# Nanobody variants against phosphoserine phosphatase 1

The target is phosphoserine phosphatase 1 from Planctomycetota.

Target sequence: MLTILLVRSGLTEYDCQGRIQGTLDVPLSGEGRQQATATAEELAARGATIDALYAGPCLGAQQTAEVLANKLKLKPKTLKTLHNLDQGLWQGMLFDDVKSKQPKVFRQWQERPDTVCPPEGETVREATDRLKAAIAKLTKKHKSGTIALVLSQPLASVLRCMLQAGGQPPTLCQSACVGKPLWEPIELASAI

Starting nanobody, numbered sequentially rather than by an antibody scheme: EVQLVESGGGLVQPGGSLRLSCAASGFTFSDYDMSWVRQAPGKGLEWIGRIYQDGSTKYNPSLKSLVTISRDNSKNTLYLQMNSLRAEDTATYYCARAPRDKKDSAYWGQGTTVTVSS

Here is the predicted structure of the unmutated complex.
């Protein structure tokens, strides 16, 4: 039994500004660093045994992984295939500007994200396919135990949906909920 | 402040041609790739194509024979030439500045509307 400890990146400066981040390298905000620290402390206090720590390449995910690695005495490894959902020509725009300028596309993106692709971006299907490949490689390398994956949103939501049979379609909301735990364990039945 | 202003839209007859312009200011235009995107009424966004800094282009395969993207760096202007227009080409047309690096955001113009009708 392999457990995926899904860890969301802490809030970035763009999260605080209400901007679409996508694959852009935006550092953690002060609040985001506090969230990462609290997450690391909670995992340490629970006595979590983590066999490996992987992170997506975006700066926020890297900084979150570094905080975890320092507290938990792990060496993080970057997997390029865990890059955030590429949101193309929407990247860097204010969330409210996309909503106001492209309201029908924006609603479709929230309700049926698998049917929408930002121009020059990545579809949810494409992201799911590369996550399937990444998880397959990780399950070959890790037959049991717990591995942590540090991901940005919305990619974390895509992975969660992919790993849980009958899960809801992923949400592409760009705002992180303040005060919610950044981590969630997902048990794999070696079906991949 | 980055600004992108599209112009040249309007009413055109089926089979006609139209050239859209996008005037850029507030950044070094020659340093960026630029893109055109359109949105027909009630439809999603449709990528038209991208022009790179060196003037090379890449197009949506479904539109490749109908459009030509060009740029004039001395005038800070992006162009979209459209030929043999049809009713389904009715849309709002946007120019966009593509992100150049991991910290550089995309910017979009306000759009210009093209209506293809008899």
């Amino acid at each position: 039994m392999l457990t995926i400890l899904l860890v969301r990146s802490g809030l970035t400066e763009y999260d605080c500004q209400g901007r679409i981040q996508g694959t852009l390298d935006v550092p953690l905000s002060g609040e985001g660093r506090q969230q990462a620290t609290a997450t690391a402390e909670e995992l340490a206090a629970r006595g979590a045994t983590i066999d490996a720590l992987y992170a997506g390449p975006c700066l926020g995910a890297q900084q979150t992984a570094e905080v975890l690695a320092n507290k938990l005495k792990l060496k993080p490894k970057t997997l390029k295939t865990l890059h955030n959902l590429d949101q193309g020509l929407w990247q860097g725009m204010l969330f409210d500007d996309v909503k106001s300028k492209q309201p029908k596309v924006f609603r479709q993106w929230q309700e049926r994200p698998d049917t929408v692709c930002p121009p020059e971006g990545e579809t949810v299907r494409e992201a799911t396919d590369r996550l399937k490949a990444a998880i397959a490689k990780l399950t070959k390398k890790h037959k049991s135990g717990t591995i942590a994956l540090v991901l940005s949103q919305p990619l974390a939501s895509v992975l969660r949906c992919m790993l849980q049979a009958g899960g809801q379609p992923p949400t592409l909301c760009q705002s992180a909920c303040v005060g919610k735990p950044l981590w969630e364990p997902i048990e794999l039945a070696s079906a991949i | 402040e980055v600004q992108l202003v599209e112009s040249g839209g309007g009413l055109v007859q089926p089979g006609g041609s139209l050239r859209l312009s996008c005037a850029a200011s507030g950044f070094t235009f020659s340093d960026y790739d630029m893109s055109w995107v359109r949105q027909a009424p009630g439809k999603g966004l449709e990528w038209i194509g991208r022009i790179y800094q060196d003037g090379s282009t890449k197009y949506n395969p479904s539109l490749k024979s109908l459009v030509t993207i060009s740029r004039d760096n001395s005038k800070n202007t992006l162009y979209l030439q459209m030929n043999s227009l049809r009713a389904e080409d009715t849309a709002t047309y946007y120019c966009a500045r593509a992100p150049r690096d991991k910290k550089d955001s995309a910017y979009w113009g306000q759009g210009t509307t093209v209506t293809v009708s008899s």

All structures and binding effects described here come from computation, not from measurement.

## 1. A98V

Checked in silico, A98V looks like a large step down from the starting design. A98, in the binder's CDR3, only grazes target L89. Valine adds two methyl groups that could in principle reach further toward that leucine, but the variant cannot be placed on the target with confidence. One possible reason is that a side chain branching so close to the backbone fits poorly at the base of the loop. The replacement is dropped.

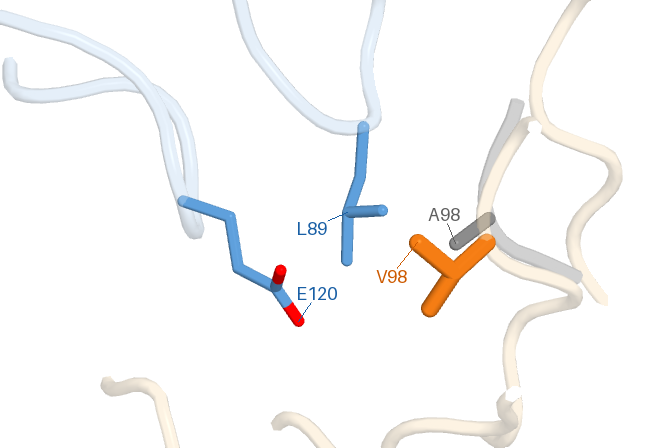
A98V, with the old side chain in gray, the new one in orange, and target L89 and E120 in blue. Only one of the repeated predictions is pictured each time, with dashes for its possible hydrogen bonds; the text goes by what most predictions agree on, which may be fewer bonds.

## 2. S35T

With S35T in place, the binder is predicted to underperform the best design so far. S35, in CDR1, forms a hydrogen bond with target E120. Threonine keeps a hydroxyl, yet this variant has no reliable binding geometry. Its extra methyl may crowd the site or turn the hydroxyl away from the carboxylate. Serine stays.

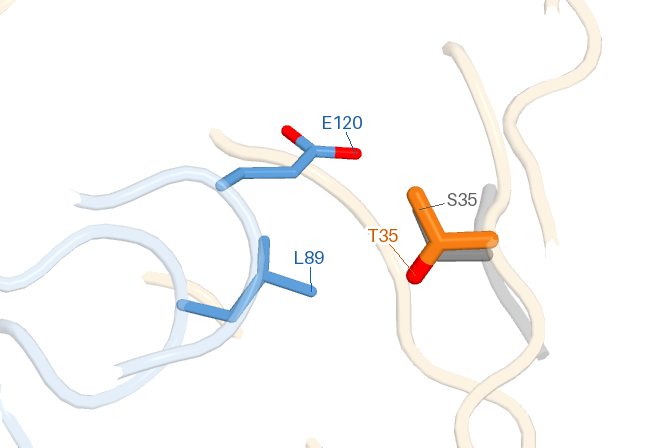
S35T in the binder, shown with target L89 and E120.

## 3. S35N

The modelled interaction between the target and the S35N variant suffers badly compared with the best design so far. Asparagine can donate a hydrogen bond, as serine does to target E120, but its amide is bulkier and reaches further. No dependable complex emerges. Together with the threonine result, this suggests that polarity is not enough at this position and that size matters too. The replacement is not kept.

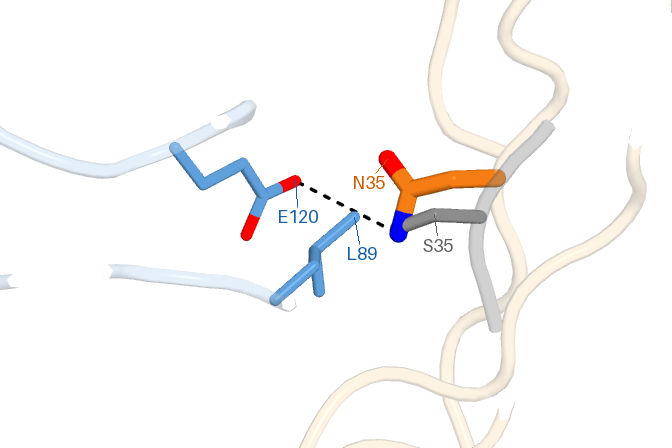
Binder replacement S35N, with L89 and E120 of the target.

## 4. R50L

The predicted effect of R50L on target engagement is a large reduction relative to the best design so far. R50, in CDR2, forms a salt bridge with target E120, the same glutamate that accepts hydrogen bonds from binder S35 and W47. Leucine is shorter and uncharged, and the variant's position on the target is uncertain. A likely cost is leaving the carboxylate in the interface without its positive partner. Arginine stays.

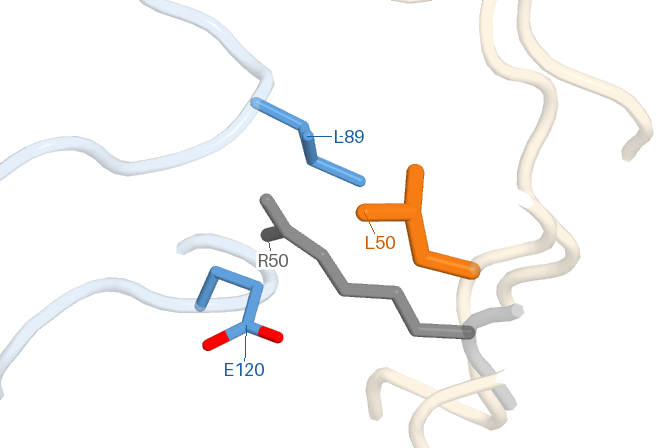
R50L in the binder, drawn alongside target L89 and E120.

## 5. A106V

The A106V variant is expected to bind far less tightly than the best design so far. A106, in CDR3, rests against target L89 and makes a backbone-to-backbone hydrogen bond with target Q91. Such a bond holds the two chains close together, so the larger valine may be unable to fit without pushing them apart. There is no trustworthy model of the complex to confirm this. Alanine is retained.

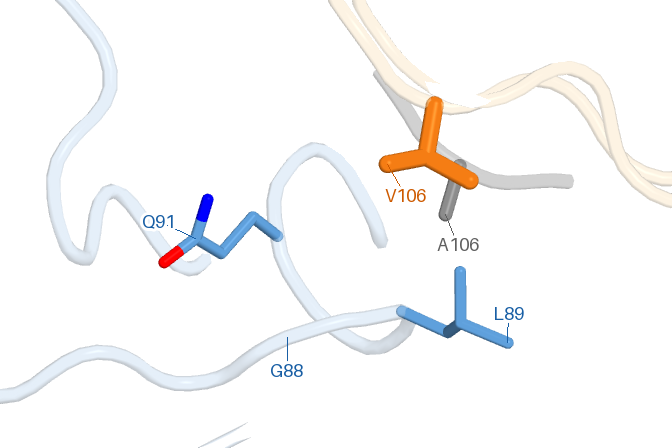
A106V in the binder, with target G88, L89 and Q91.

## 6. S105T

Evaluated computationally, S105T looks like a downgrade from the best design so far. S105, in CDR3, lies against target G92. Because glycine has no side chain, this is a close approach to the target's backbone, where threonine's added methyl may find little room. The variant yields no convincing bound arrangement and is set aside.

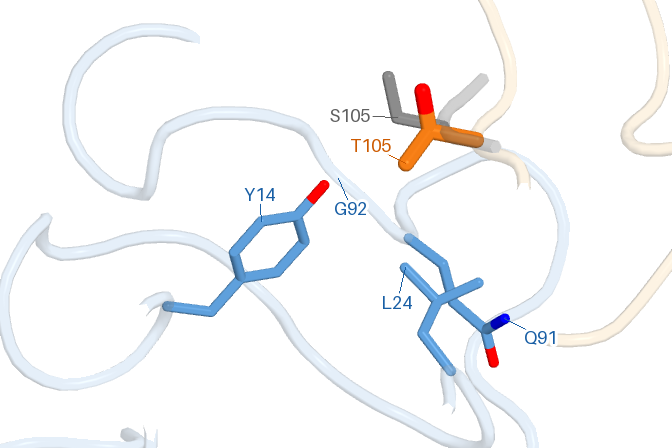
Binder replacement S105T, shown with target Y14, L24, Q91 and G92.

## 7. K102I

With K102I in place, the binder is predicted to fall far short of the best design so far. K102, in CDR3, lies against target D25, pairs with its backbone through a hydrogen bond and forms a salt bridge with its side chain. Isoleucine removes the charge and puts a branched, wholly nonpolar group next to an acidic residue. Either change could be costly, and without a reliable structure for the variant the two cannot be separated here. Lysine stays.

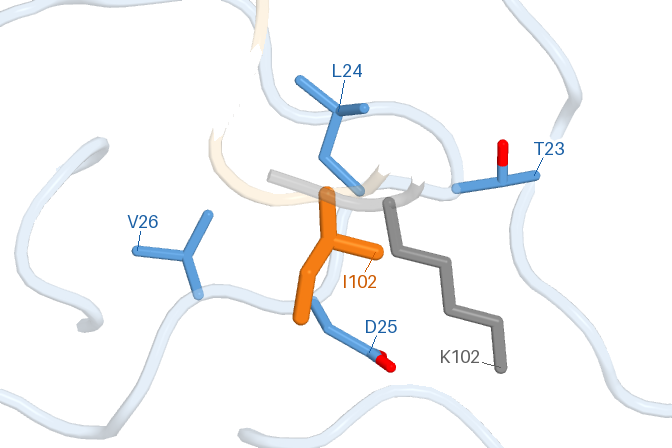
K102I, with the variant laid onto the earlier design's pose beside target T23, L24, D25 and V26.

## 8. K103N

The computed interaction between the target and the K103N variant is essentially unchanged from the best design so far. K103, in CDR3, only brushes target Y14, L24 and D25. N103 makes a backbone hydrogen bond to target Y14, and binder S105 gains a hydrogen bond to the backbone of target G92. These additions bring no clear advantage, perhaps because they replace bonds that the same groups would make with water. The replacement is not carried forward.

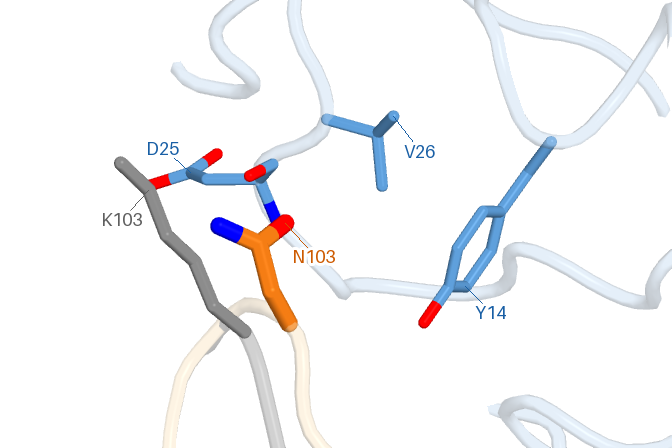
K103N in the binder, with target Y14, D25 and V26.

## 9. A98P

The predicted effect of A98P on target engagement is an improvement over the best design so far. Where alanine hardly reaches target L89, the proline ring sits against it. Elsewhere, binder S105 gains a hydrogen bond to target Y14, while binder W108 loses its packing against target Q102.

Valine fares very poorly here, so added nonpolar bulk alone is an unlikely explanation. Proline's compact ring may fit the leucine better, and its restricted backbone may help hold CDR3 in shape. A98P is carried forward.

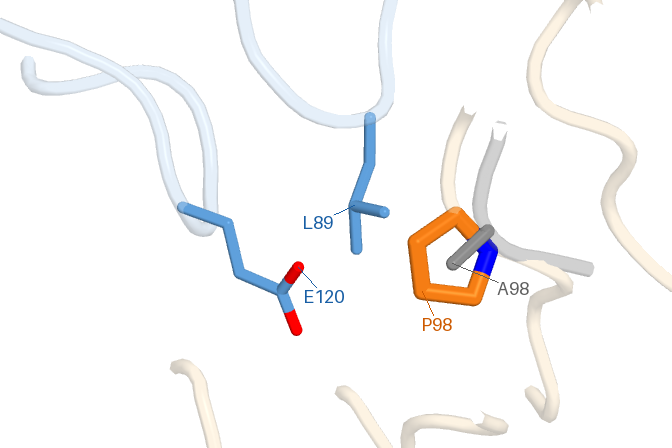
Binder replacement A98P, shown with target L89 and E120.

## 10. S105G

The S105G variant is expected to bind more tightly than the best design so far, which now contains P98. In that design, binder S105 hydrogen-bonds to target Y14 and rests on target G92. Glycine gives up the hydrogen bond and makes only light contact with target L24, Q91 and G92.

The contacts alone do not explain the gain. Since threonine does worse than serine and glycine does better, the position may be cramped, or may favor a backbone conformation that glycine adopts more easily. S105G is carried forward alongside A98P.

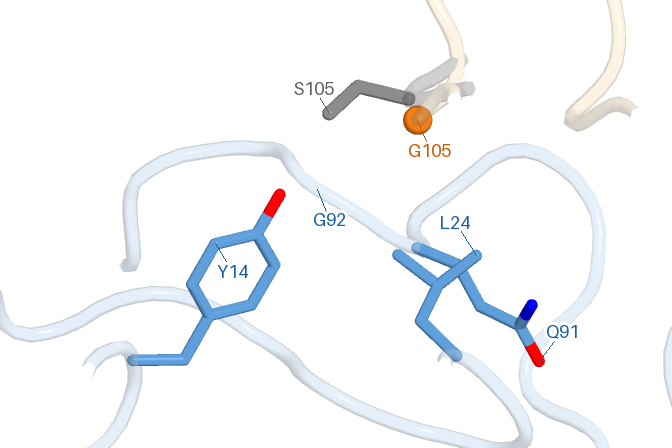
S105G in the binder, with target Y14, L24, Q91 and G92.

## 11. K102N

Checked in silico, K102N looks like a wash against the best design so far. In the design with P98 and G105, binder K102 still lies against target D25 and bonds to its backbone, but the earlier salt bridge is absent. Asparagine keeps the backbone hydrogen bond and loses the packing. This suggests that a positive charge is dispensable here, at least in this version of the loop, and that the backbone pairing matters more. Lysine is retained.

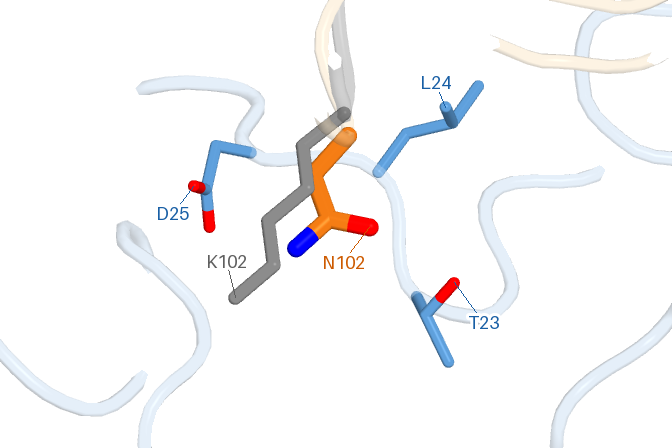
Binder replacement K102N, drawn with target T23, L24 and D25.

## 12. K103A

With K103A in place, the binder is predicted to be weaker than the best design so far. Binder K103 makes only glancing contact with target Y14 and L24, and alanine has no consistent contact with the target. So small a change in contacts does not readily account for the loss. Asparagine is tolerated in the earlier design, so a larger polar side chain may help the loop's shape or solvation. The replacement is dropped.

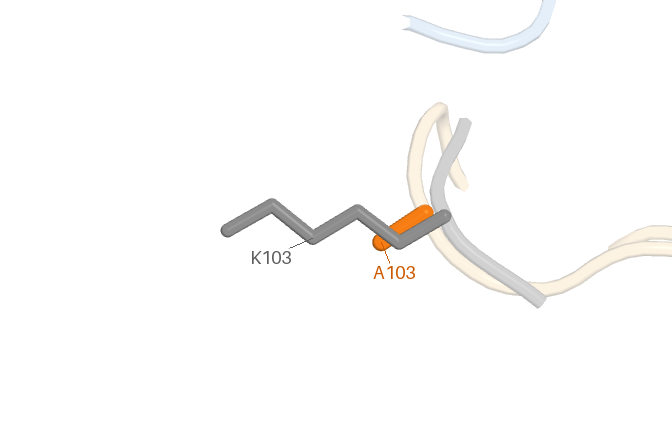
K103A in the binder, with no target residue near enough to be drawn.

## 13. K102T

The modelled interaction between the target and the K102T variant is about as favorable as that of the best design so far. The backbone pairing with target D25 gives way to a backbone hydrogen bond to target Y14, and threonine nestles against target Y14, D25 and V26. Meanwhile, binder P99 loses its packing against target G88. The gains and losses appear to balance, and lysine stays.

Threonine branches near the backbone just as isoleucine does, so polarity may be what separates the tolerated residues from isoleucine. The comparison is imperfect because the K102I variant lacks P98 and G105.

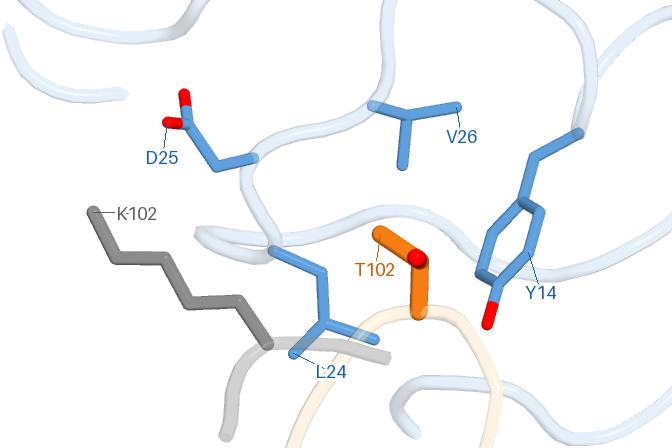
K102T, with the old binder laid onto the new pose beside target Y14, L24, D25 and V26.

## 14. D104L

With D104L, predicted target engagement is comparable to that of the best design so far. D104, in CDR3, just skims target L24, and leucine does the same. Exchanging a charge for a hydrophobic group creates no new packing, probably because this side chain sits at the edge of the interface with little to bury itself against. Aspartate is kept.

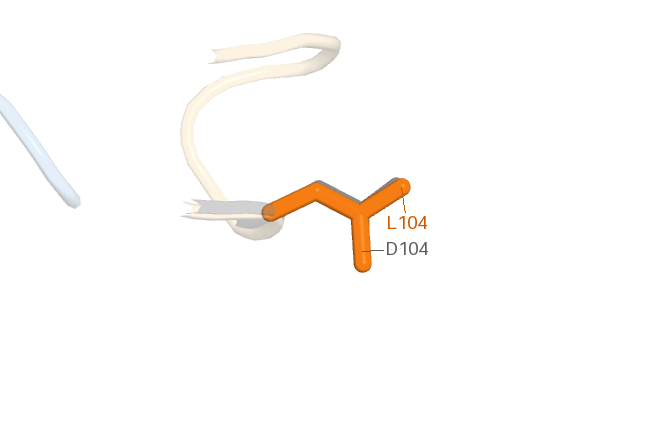
D104L in the binder, with no target residue close enough to appear.

## 15. A106Y

The A106Y variant is expected to bind much more weakly than the best design so far. Binder A106 still touches target L89 and pairs with the backbone of target Q91, whereas the tyrosine variant has no well-defined placement on the target. Both a branched aliphatic residue and a large aromatic one fare badly here, which points to a shortage of space. Alanine stays.

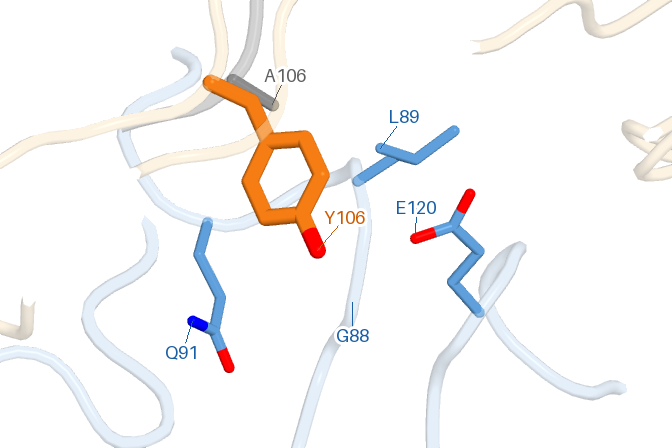
Binder replacement A106Y, shown with target G88, L89, Q91 and E120.

## 16. A96F

Assessed computationally, A96F looks like a major downgrade from the best design so far. A96, at the start of CDR3, makes only marginal contact with target L89. Phenylalanine is chemically a reasonable partner for leucine, but a light contact does not imply a cavity large enough for a ring. The variant cannot be positioned reliably, possibly because the ring crowds the target loop or the binder's own neighboring residues. It is not kept.

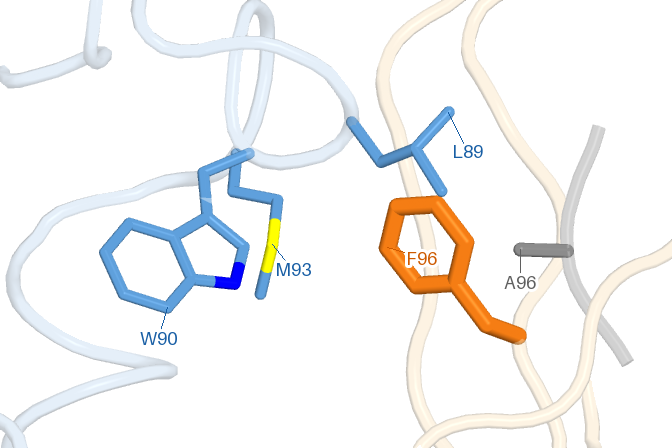
A96F in the binder, with target L89, W90 and M93.

## 17. S35Y

The predicted interaction between the target and the S35Y variant suffers severely relative to the best design so far. Tyrosine has a hydroxyl, but carries it at the far end of a ring, well beyond the spot from which serine bonds to target E120. No credible binding geometry is found. As with threonine and asparagine, the likely problem is too much bulk beside the glutamate. Serine is retained.

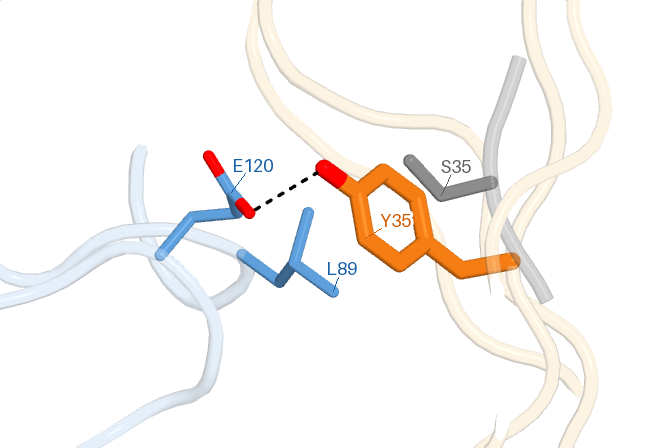
Binder replacement S35Y, drawn with target L89 and E120.

## Best design overall

The best design combines A98P and S105G. It is predicted to bind far better than the starting nanobody, and its interface is modelled with moderate confidence.

Final sequence: EVQLVESGGGLVQPGGSLRLSCAASGFTFSDYDMSWVRQAPGKGLEWIGRIYQDGSTKYNPSLKSLVTISRDNSKNTLYLQMNSLRAEDTATYYCARPPRDKKDGAYWGQGTTVTVSS

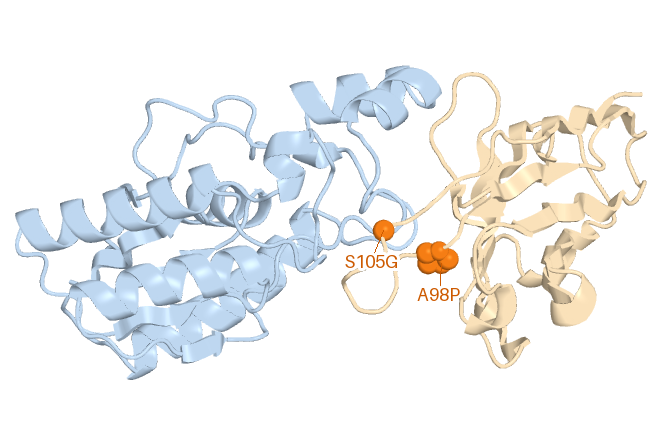
The whole final complex, with the target in pale blue, the binder in pale orange and the changes from the start, A98P and S105G, as orange spheres.

## What this target wants from a binder

The predictions favor a closely fitted polar site around target E120: a small hydroxyl at binder S35, a positive charge at R50 and a hydrogen bond from W47. Beside it, the binder's framework residues V37, L45, W47 and W108 form a hydrophobic surface against target P119. L45 also meets target W90 and Q102, while W108 meets target L89 and M93 and bonds to the L89 backbone. These framework positions are not varied, so their importance is inferred from contacts alone.

Along target residues G88 to G92, the predictions favor compact CDR3 residues: alanine at 96 and 106, proline at 98 and glycine at 105, with binder A106 paired to the backbone of target Q91. Near target Y14 and D25 there is more freedom. Binder position 102 accepts lysine, asparagine or threonine, 103 accepts lysine or asparagine, and 104 accepts aspartate or leucine.

The predictions argue against larger side chains at binder positions 35, 96, 105 and 106, an uncharged leucine at 50, valine at 98, isoleucine at 102 and alanine at 103.